# Side-chain replacements in a minibinder against a Kribbella kinase

The site on this Kribbella kinase combines aliphatic and aromatic side chains with charged residues and exposed backbone. A binder must cover the nonpolar surface while offering partners to any polar groups it shields from water.

Target sequence: MIRQPILFLTVGLPCTGKTTAARRIEVEHGALRLTKDEWVKALYGHENPDSAQRVIEGRLIEIGLRSLELGNNVVIDYGLWSRDERSALRQAAADLGARVEMLYFELPATEQRKRLDQRQAEAPHTTWPMSDEELAEWSASIEIPNPGELDGTEPIDAPPPGFTTWDAWRTSHWPPTVS

Starting binder sequence: SGFQFLLNKIIEFARKVGNSEFAQKLLYEIVDYLKGAKNEEEALEAIKKAVDEVIKIYEKKKKK

The predicted pose of the binder on its target:
């Protein structure tokens, strides 16, 4: 009897502990861990164009969804700041008969600043400094999940106007190739 | 898991050689390999073969 696979979603700003939690999930649940910042940094270094990032995210998602379909747990450690991104992944998991566990990570701004500064000091050639203005812009950009989204009791939204399925939205948002 | 081990090999290859083109090629193609697989063992074998082939192509291009 095959146990129901779990898609774990870690949600939060950088340096809030989400990747530490994703690494724990990898070990404790035997999950495939998809941490986008590792892949983007490895493939593009300090060059981080949005279009290339979305393609990498999309390819990793397809690998994760196939692994989930084959019965493995998966953790997508992307940040997932938009509700549409989370809804698309909740729907993809539901279509595969998988359960979703969503985890939200936040820290006071002073602690997050401290961790960002420490990361820059420890790896100055592979990171870049983050201004207070940039951190504020990130904090304003995240759509904070409400409790019903986190515990899965809230119905998954309908796709946005212009899309009949979340699969179509996901392919548009995370394209398979740079065109 | 086996998928994690293979994906880690791709990341380390990209970091070692400083050329992401080969690693990007694998990411673009891995889904196609997975589509044909019947089970996890077959999927892991296909990915391993693809990783090994790309590494061989890179090593061949470096020789003069």
């Amino acid at each position: 009897m095959i146990r129901q696979p779990i898609l774990f979603l870690t949600v939060g700003l950088p340096c809030t502990g989400k990747t530490t939690a994703a690494r724990r999930i990898e070990v404790e649940h035997g999950a495939l861990r998809l941490t986008k910042d590792e892949w983007v940094k490895a493939l593009y270094g300090h060059e981080n164009p949005d279009s290339a990032q979305r393609v990498i995210e999309g390819r990793l998602i397809e690998i994760g969804l196939r692994s989930l379909e084959l019965g493995n747990n998966v953790v997508i450690d992307y940040g997932l700041w938009s509700r549409d991104e989370r809804s698309a992944l909740r729907q993809a998991a539901a279509d595969l008969g998988a359960r979703v566990e969503m985890l939200y990570f936040e820290l006071p701004a002073t602690e997050q600043r401290k961790r960002l500064d420490q990361r820059q000091a420890e790896a100055p050639h592979t990171t870049w400094p983050m201004s207070d203005e940039e951190l504020a812009e990130w904090s304003a950009s995240i759509e904070i999940p409400n409790p019903g989204e986190l515990d899965g009791t809230e119905p998954i939204d309908a796709p946005p106007p212009g899309f009949t399925t979340w699969d179509a939205w996901r392919t548009s948002h995370w394209p398979p190739t740079v065109s | 898991s086996g998928f994690q081990f293979l994906l880690n090999k791709i990341i380390e290859f990209a970091r070692k050689v400083g050329n992401s083109e080969f690693a990007q090629k694998l990411l673009y193609e891995i889904v196609d390999y997975l589509k044909g697989a019947k089970n996890e063992e077959e999927a892991l074998e296909a990915i391993k073969k693809a990783v090994d082939e790309v590494i061989k192509i890179y090593e061949k291009k470096k020789k003069k």

All structures and effects on binding are estimates from a structure prediction model, not measurements. The binder has three helices and meets the target mainly through the first two. Each variant is made from the best design so far, and its replacements are retained only where stated.

## L7Q + Q24M + L34Y

Binder Leu7, in helix 1, lies against target Leu32, Trp39 and Ile63. In helix 2, Gln24 hydrogen-bonds to target Tyr44, and Leu34 contacts target Ile63 and Arg66. In this variant, predicted binding is weaker than in the starting design. No reliable pose emerges; burying a polar amide at position 7 is one plausible cost.

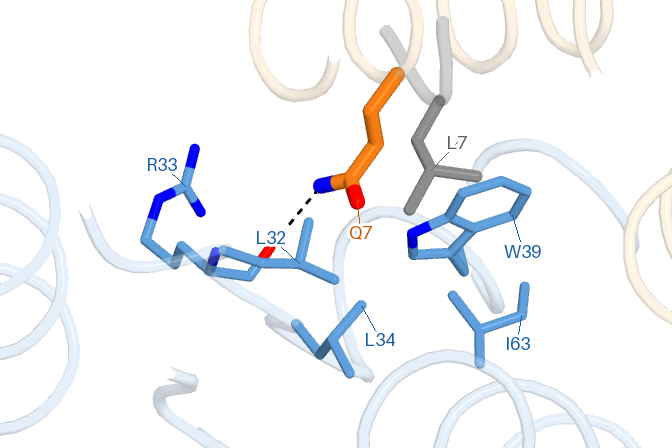
L7Q near target Leu32, Trp39 and Ile63, with the old side chain gray, the new one orange and target residues blue. These views use one predicted model apiece and draw its polar contacts as dashes; the description keeps to bonds found in a majority of the models.

## Q4M + Q24L

Binder Gln4 hydrogen-bonds to the backbone of target Arg33, and binder Gln24 to target Tyr44. The binder bearing Q4M + Q24L is predicted to stick less well than the starting design. Its placement is uncertain, but neither new side chain can reproduce glutamine's hydrogen bonding, which may explain the loss.

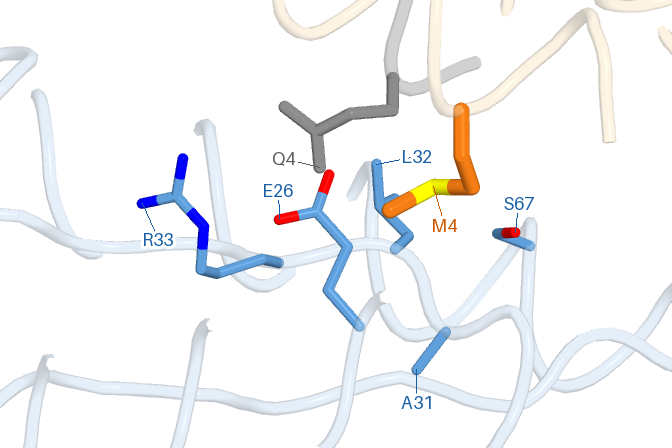
Q4M, laid onto the earlier design's pose, with target Glu26, Leu32 and Arg33.

## L7I + Q24L

Binder Leu7 contacts target Leu32, Trp39 and Ile63, while binder Gln24 rests on target Leu43 and Tyr44. The computed affinity of this variant trails that of the starting design by a wide margin, and its pose is unresolved. Isoleucine branches closer to the backbone than leucine and may fit poorly, compounding the loss of the amide.

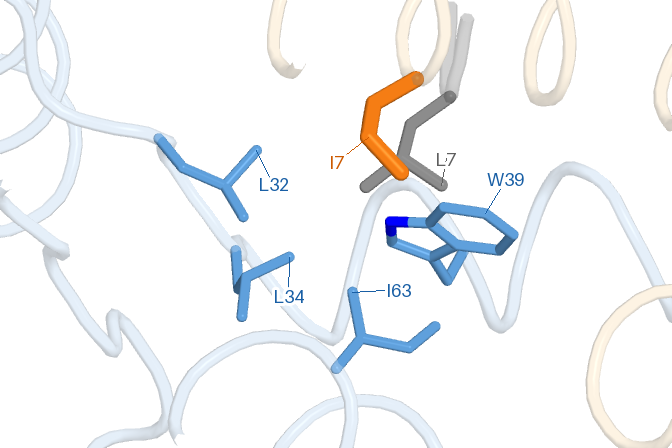
L7I with target Leu32, Leu34, Trp39 and Ile63.

## Q4L + K56A

Besides its hydrogen bond, binder Gln4 touches target Glu26 and Leu32; Lys56, in binder helix 3, has no consistent target partner. In this variant, modelled binding is much weaker than in the starting design. No dependable pose is available, but losing the bond to target Arg33 is a possible cause.

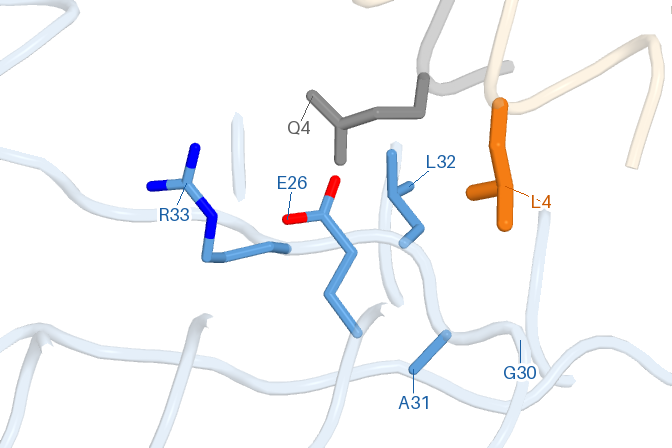
Q4L with target Glu26, Leu32 and Arg33.

## F3R + L7I

Binder Phe3 covers target Leu32, Ser67 and Leu70, sharing the first of these with binder Leu7. The binder bearing F3R + L7I is expected to hold the target far less well than the starting design. Its position is unclear. A charge beside the target's leucines and altered branching at position 7 could both contribute.

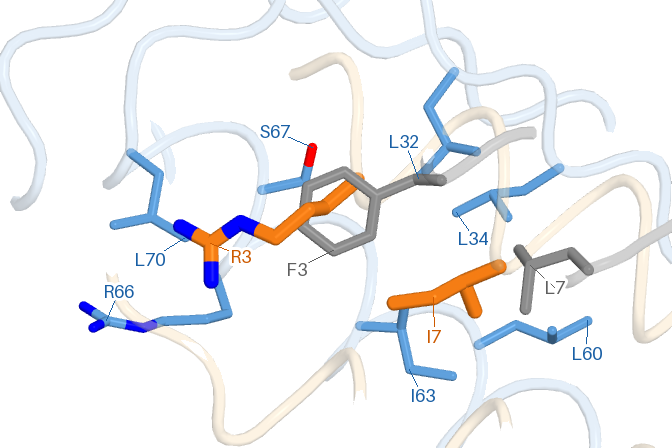
F3R + L7I, laid onto the earlier design's pose, with target Leu32, Ile63, Ser67 and Leu70.

## L7F + L27F

Binder Leu7 meets target Leu32, Trp39 and Ile63, and Leu27, in binder helix 2, meets target Arg59 and Leu60. The predicted affinity conferred by L7F + L27F far exceeds that of the starting design, and both replacements are carried forward.

Both rings keep the old contacts. Phe7 adds target Leu34, while Phe27 adds target Trp39, Leu43 and Ile56. Elsewhere, binder Arg15 gains a salt bridge to target Glu38, and binder Asn19 a hydrogen bond to target Glu47. Binder Gln24 shifts its hydrogen bond from target Tyr44 to the backbone of target Leu43, which binder Ser20 releases. The rings probably fill nonpolar space that leucine leaves open, although their separate contributions are unknown.

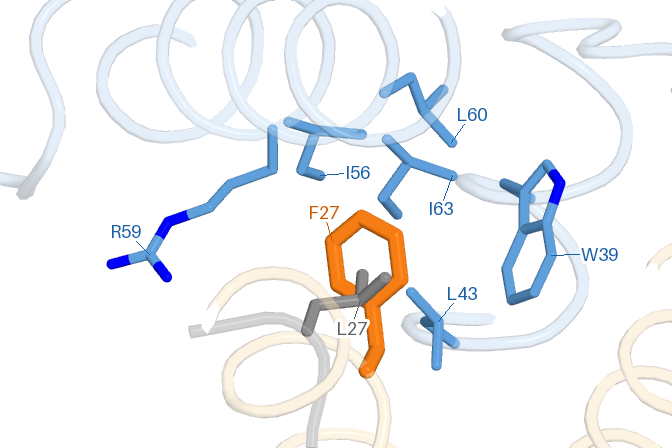
L27F with target Trp39, Leu43, Ile56, Arg59 and Leu60.

## F3V + R15K + A23T

Binder Phe3 now contacts target Leu32, Ser67, Leu70 and Asn72. Binder Arg15 pairs with target Glu38, and binder Ala23 grazes target Leu43. In this variant, predicted binding is much weaker than in the best design so far, with no trustworthy pose. Lysine preserves the charge, but valine may be too short to stand in for the ring.

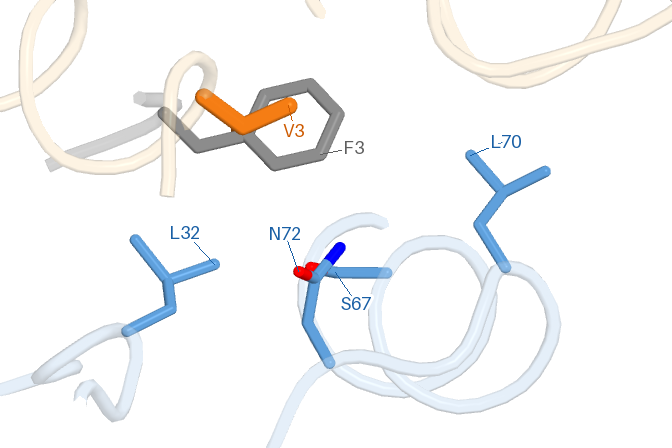
F3V with target Leu32, Ser67, Leu70 and Asn72.

## A14K + F27M + L34S

Binder Ala14 touches target Ala42, binder Phe27 reaches from target Trp39 to Leu60, and binder Leu34 contacts target Ile63 and Arg66. The binder bearing these replacements is predicted to stick far worse than the best design so far. It cannot be placed reliably. Methionine and serine may give up nonpolar packing, while lysine may crowd a close approach.

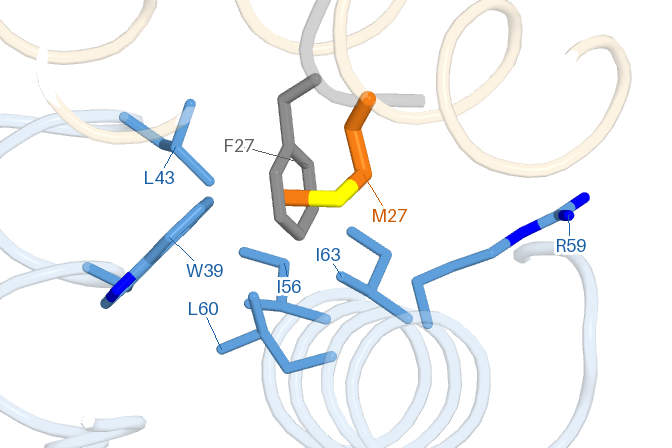
F27M with target Trp39, Leu43, Ile56 and Leu60.

## F3Q + F7M

Binder Phe3 and Phe7 both lie on target Leu32, extending toward target Leu70 and Trp39, respectively. The computed affinity conferred by F3Q + F7M falls far below that of the best design so far. Gln3 hydrogen-bonds to target Ser67 but loses the ring's packing, and Met7 does not reach target Leu34. The new bond, and an added contact between binder Ile11 and target Ala42, apparently cannot offset the reduced coverage.

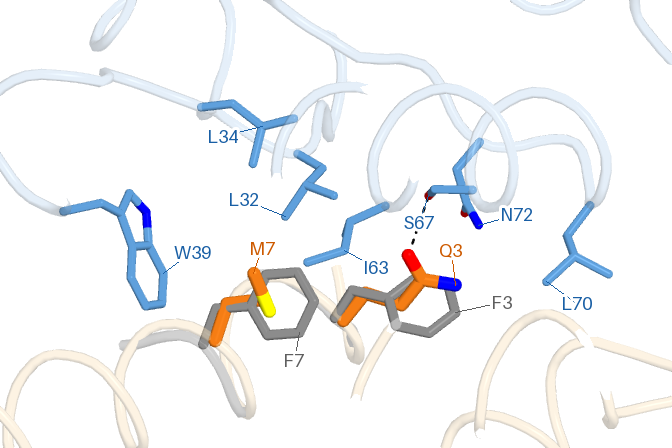
F3Q + F7M with target Leu32, Leu34, Trp39 and Ser67.

## A14G + L34I + A43Q

Binder Ala14 meets target Ala42, binder Leu34 meets target Ile63 and Arg66, and Ala43 in binder helix 3 brushes target Leu70. In this variant, modelled binding is far weaker than in the best design so far. The geometry is too uncertain to show why, though isoleucine's branching or glutamine's bulk might disturb the fit.

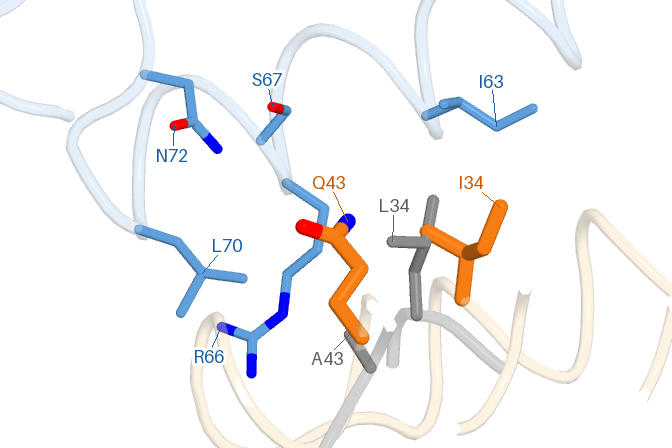
L34I + A43Q with target Ile63, Arg66 and Leu70.

## A14G + N19D + Y28F

Binder Ala14 contacts target Ala42, and Asn19, in a binder loop, touches target Tyr44 and bonds to target Glu47. Binder Tyr28 hydrogen-bonds to target Tyr44 and lies against target Val55 and Arg59. The binder bearing these replacements is expected to stick less well than the best design so far.

Phe28 keeps the packing but loses the bond to Tyr44 and a backbone bond to Arg59. Asp19 has no stable contact, Gly14 hardly reaches Ala42, and binder Ile11 and Arg15 disengage from target Glu38. The lost hydrogen bonds may matter, as may repulsion between Asp19 and target Glu47.

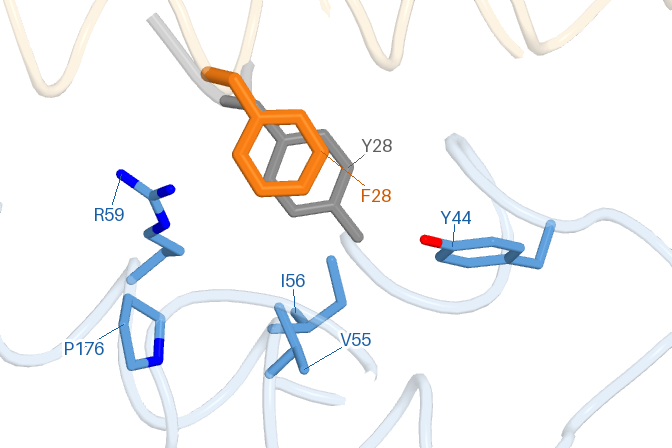
Y28F with target Tyr44, Val55 and Arg59.

## F3Y + N39H

Binder Phe3 sits among target Leu32, Ser67, Leu70 and Asn72, while binder loop residue Asn39 only skims Leu70. The predicted affinity of this variant lags far behind that of the best design so far. Its pose is unsettled, but the added hydroxyl may be hard to accommodate; an effect of histidine cannot be excluded.

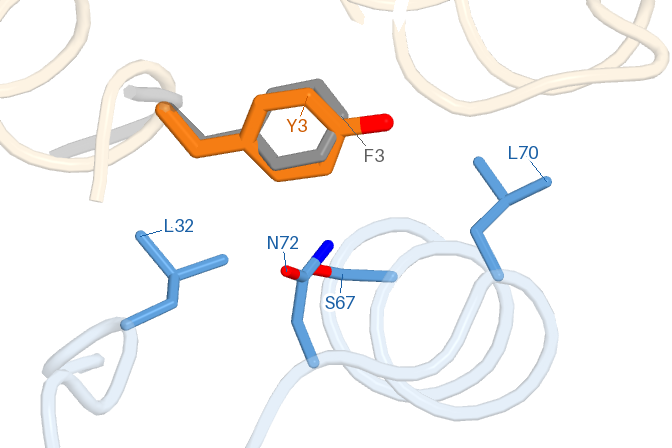
F3Y with target Leu32, Ser67, Leu70 and Asn72.

## I10V + R15N + A37Y

Binder Ile10 contacts target Trp39, binder Arg15 engages target Glu38 and Ala42, and the backbone of binder Ala37 bonds to target Arg66. In this variant, computed binding is much weaker than in the best design so far. Those contacts persist, except that target Glu38 loses both the salt bridge and its contact with binder Ile11. Binder Glu40 gains a hydrogen bond to target Asn72. These changes do not readily explain so large a decline.

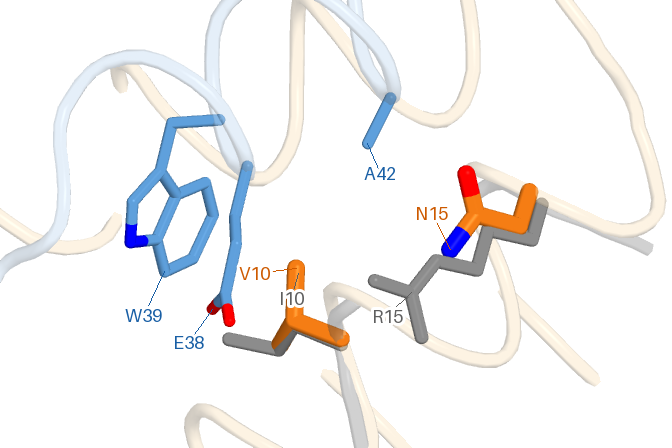
I10V + R15N with target Glu38, Trp39 and Ala42.

## Q4L + A23V

Binder Gln4 bonds to the backbone of target Arg33, and binder Ala23 lightly touches target Leu43. The binder bearing Q4L + A23V is predicted to hold far less well than the best design so far, without a well-defined pose. Another decline on removing Gln4 suggests that its amide matters, though it is never replaced alone.

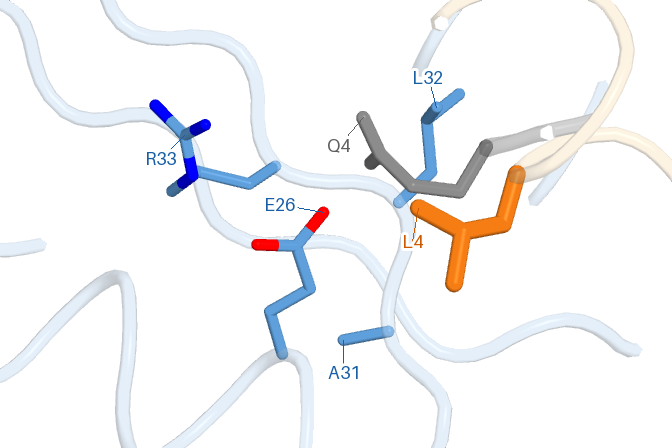
Q4L with target Glu26, Ala31, Leu32 and Arg33.

## Y28E + K38Q

Binder Tyr28 engages target Tyr44, Val55 and Arg59, while binder loop residue Lys38 grazes target Arg66 and Leu70. The modelled affinity conferred by Y28E + K38Q falls far short of that of the best design so far. No convincing pose results. Glutamate could in principle pair with Arg59, but losing the ring and hydroxyl may cost more.

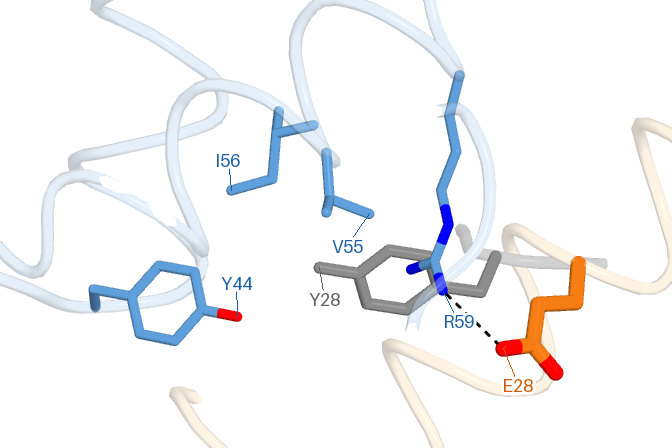
Y28E with target Tyr44, Val55 and Arg59.

## F3L + I11Q + A14G

In binder helix 1, Phe3 covers target Leu32, Ser67, Leu70 and Asn72, Ile11 contacts target Glu38 and Trp39, and Ala14 meets target Ala42. In this variant, predicted binding is stronger than in the best design so far, and all three replacements are retained.

Leu3 keeps only target Leu32, Gln11 lies against target Trp39 and Ala42, and Gly14 makes marginal contact. Binder Lys35 gains packing against target Arg66, and binder Glu40 a hydrogen bond to target Asn72, while binder Arg15 loses its salt bridge. The binder may settle slightly differently, but no single replacement can be credited.

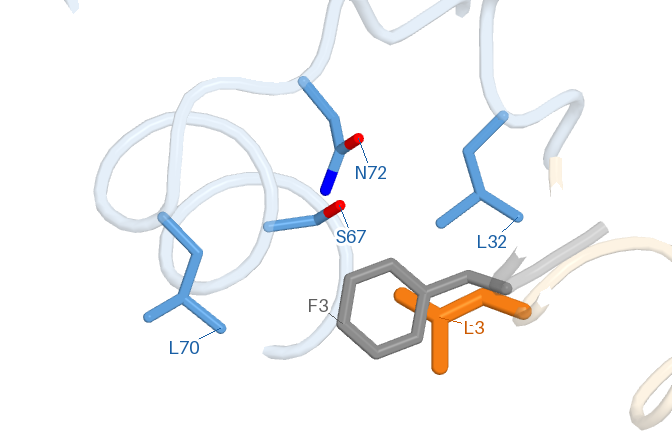
F3L with target Leu32, Ser67, Leu70 and Asn72.

## The resulting design and its interface

The best design overall carries F3L + L7F + I11Q + A14G + L27F. It is predicted to bind far better than the starting design, through a confidently modelled interface.

Final binder sequence: SGLQFLFNKIQEFGRKVGNSEFAQKLFYEIVDYLKGAKNEEEALEAIKKAVDEVIKIYEKKKKK

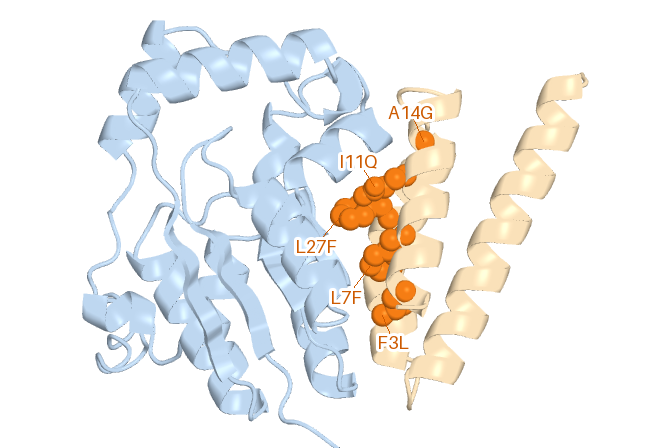
The final complex, with the target pale blue, the binder pale orange and side chains that differ from the start as orange spheres.

The predictions favor an aromatic center, with binder Phe7 and Phe27 sharing target Trp39 and covering the surrounding aliphatic residues, supported by binder Ile10, Ile30, Val31 and Leu34. At binder position 3, they favor leucine or phenylalanine against target Leu32. Glutamine at 11 and glycine at 14 are accepted alongside Leu3, and in that combination the salt bridge to target Glu38 is dispensable.

Around this center, the favored design supplies polar partners: binder Gln4 and Gln24 for the backbone of target Arg33 and Leu43, binder Tyr28 for target Tyr44, binder Lys35 for target Glu62, and binder backbone groups for target Arg59 and Arg66.

Because every variant combines replacements, the cautions remain inferences. The predictions disfavor nonpolar substitutes for binder Gln4 or Gln24; arginine, glutamine, tyrosine or valine at position 3; glutamine, isoleucine or methionine at position 7; and giving up the binder's Phe27, Tyr28 or Leu34.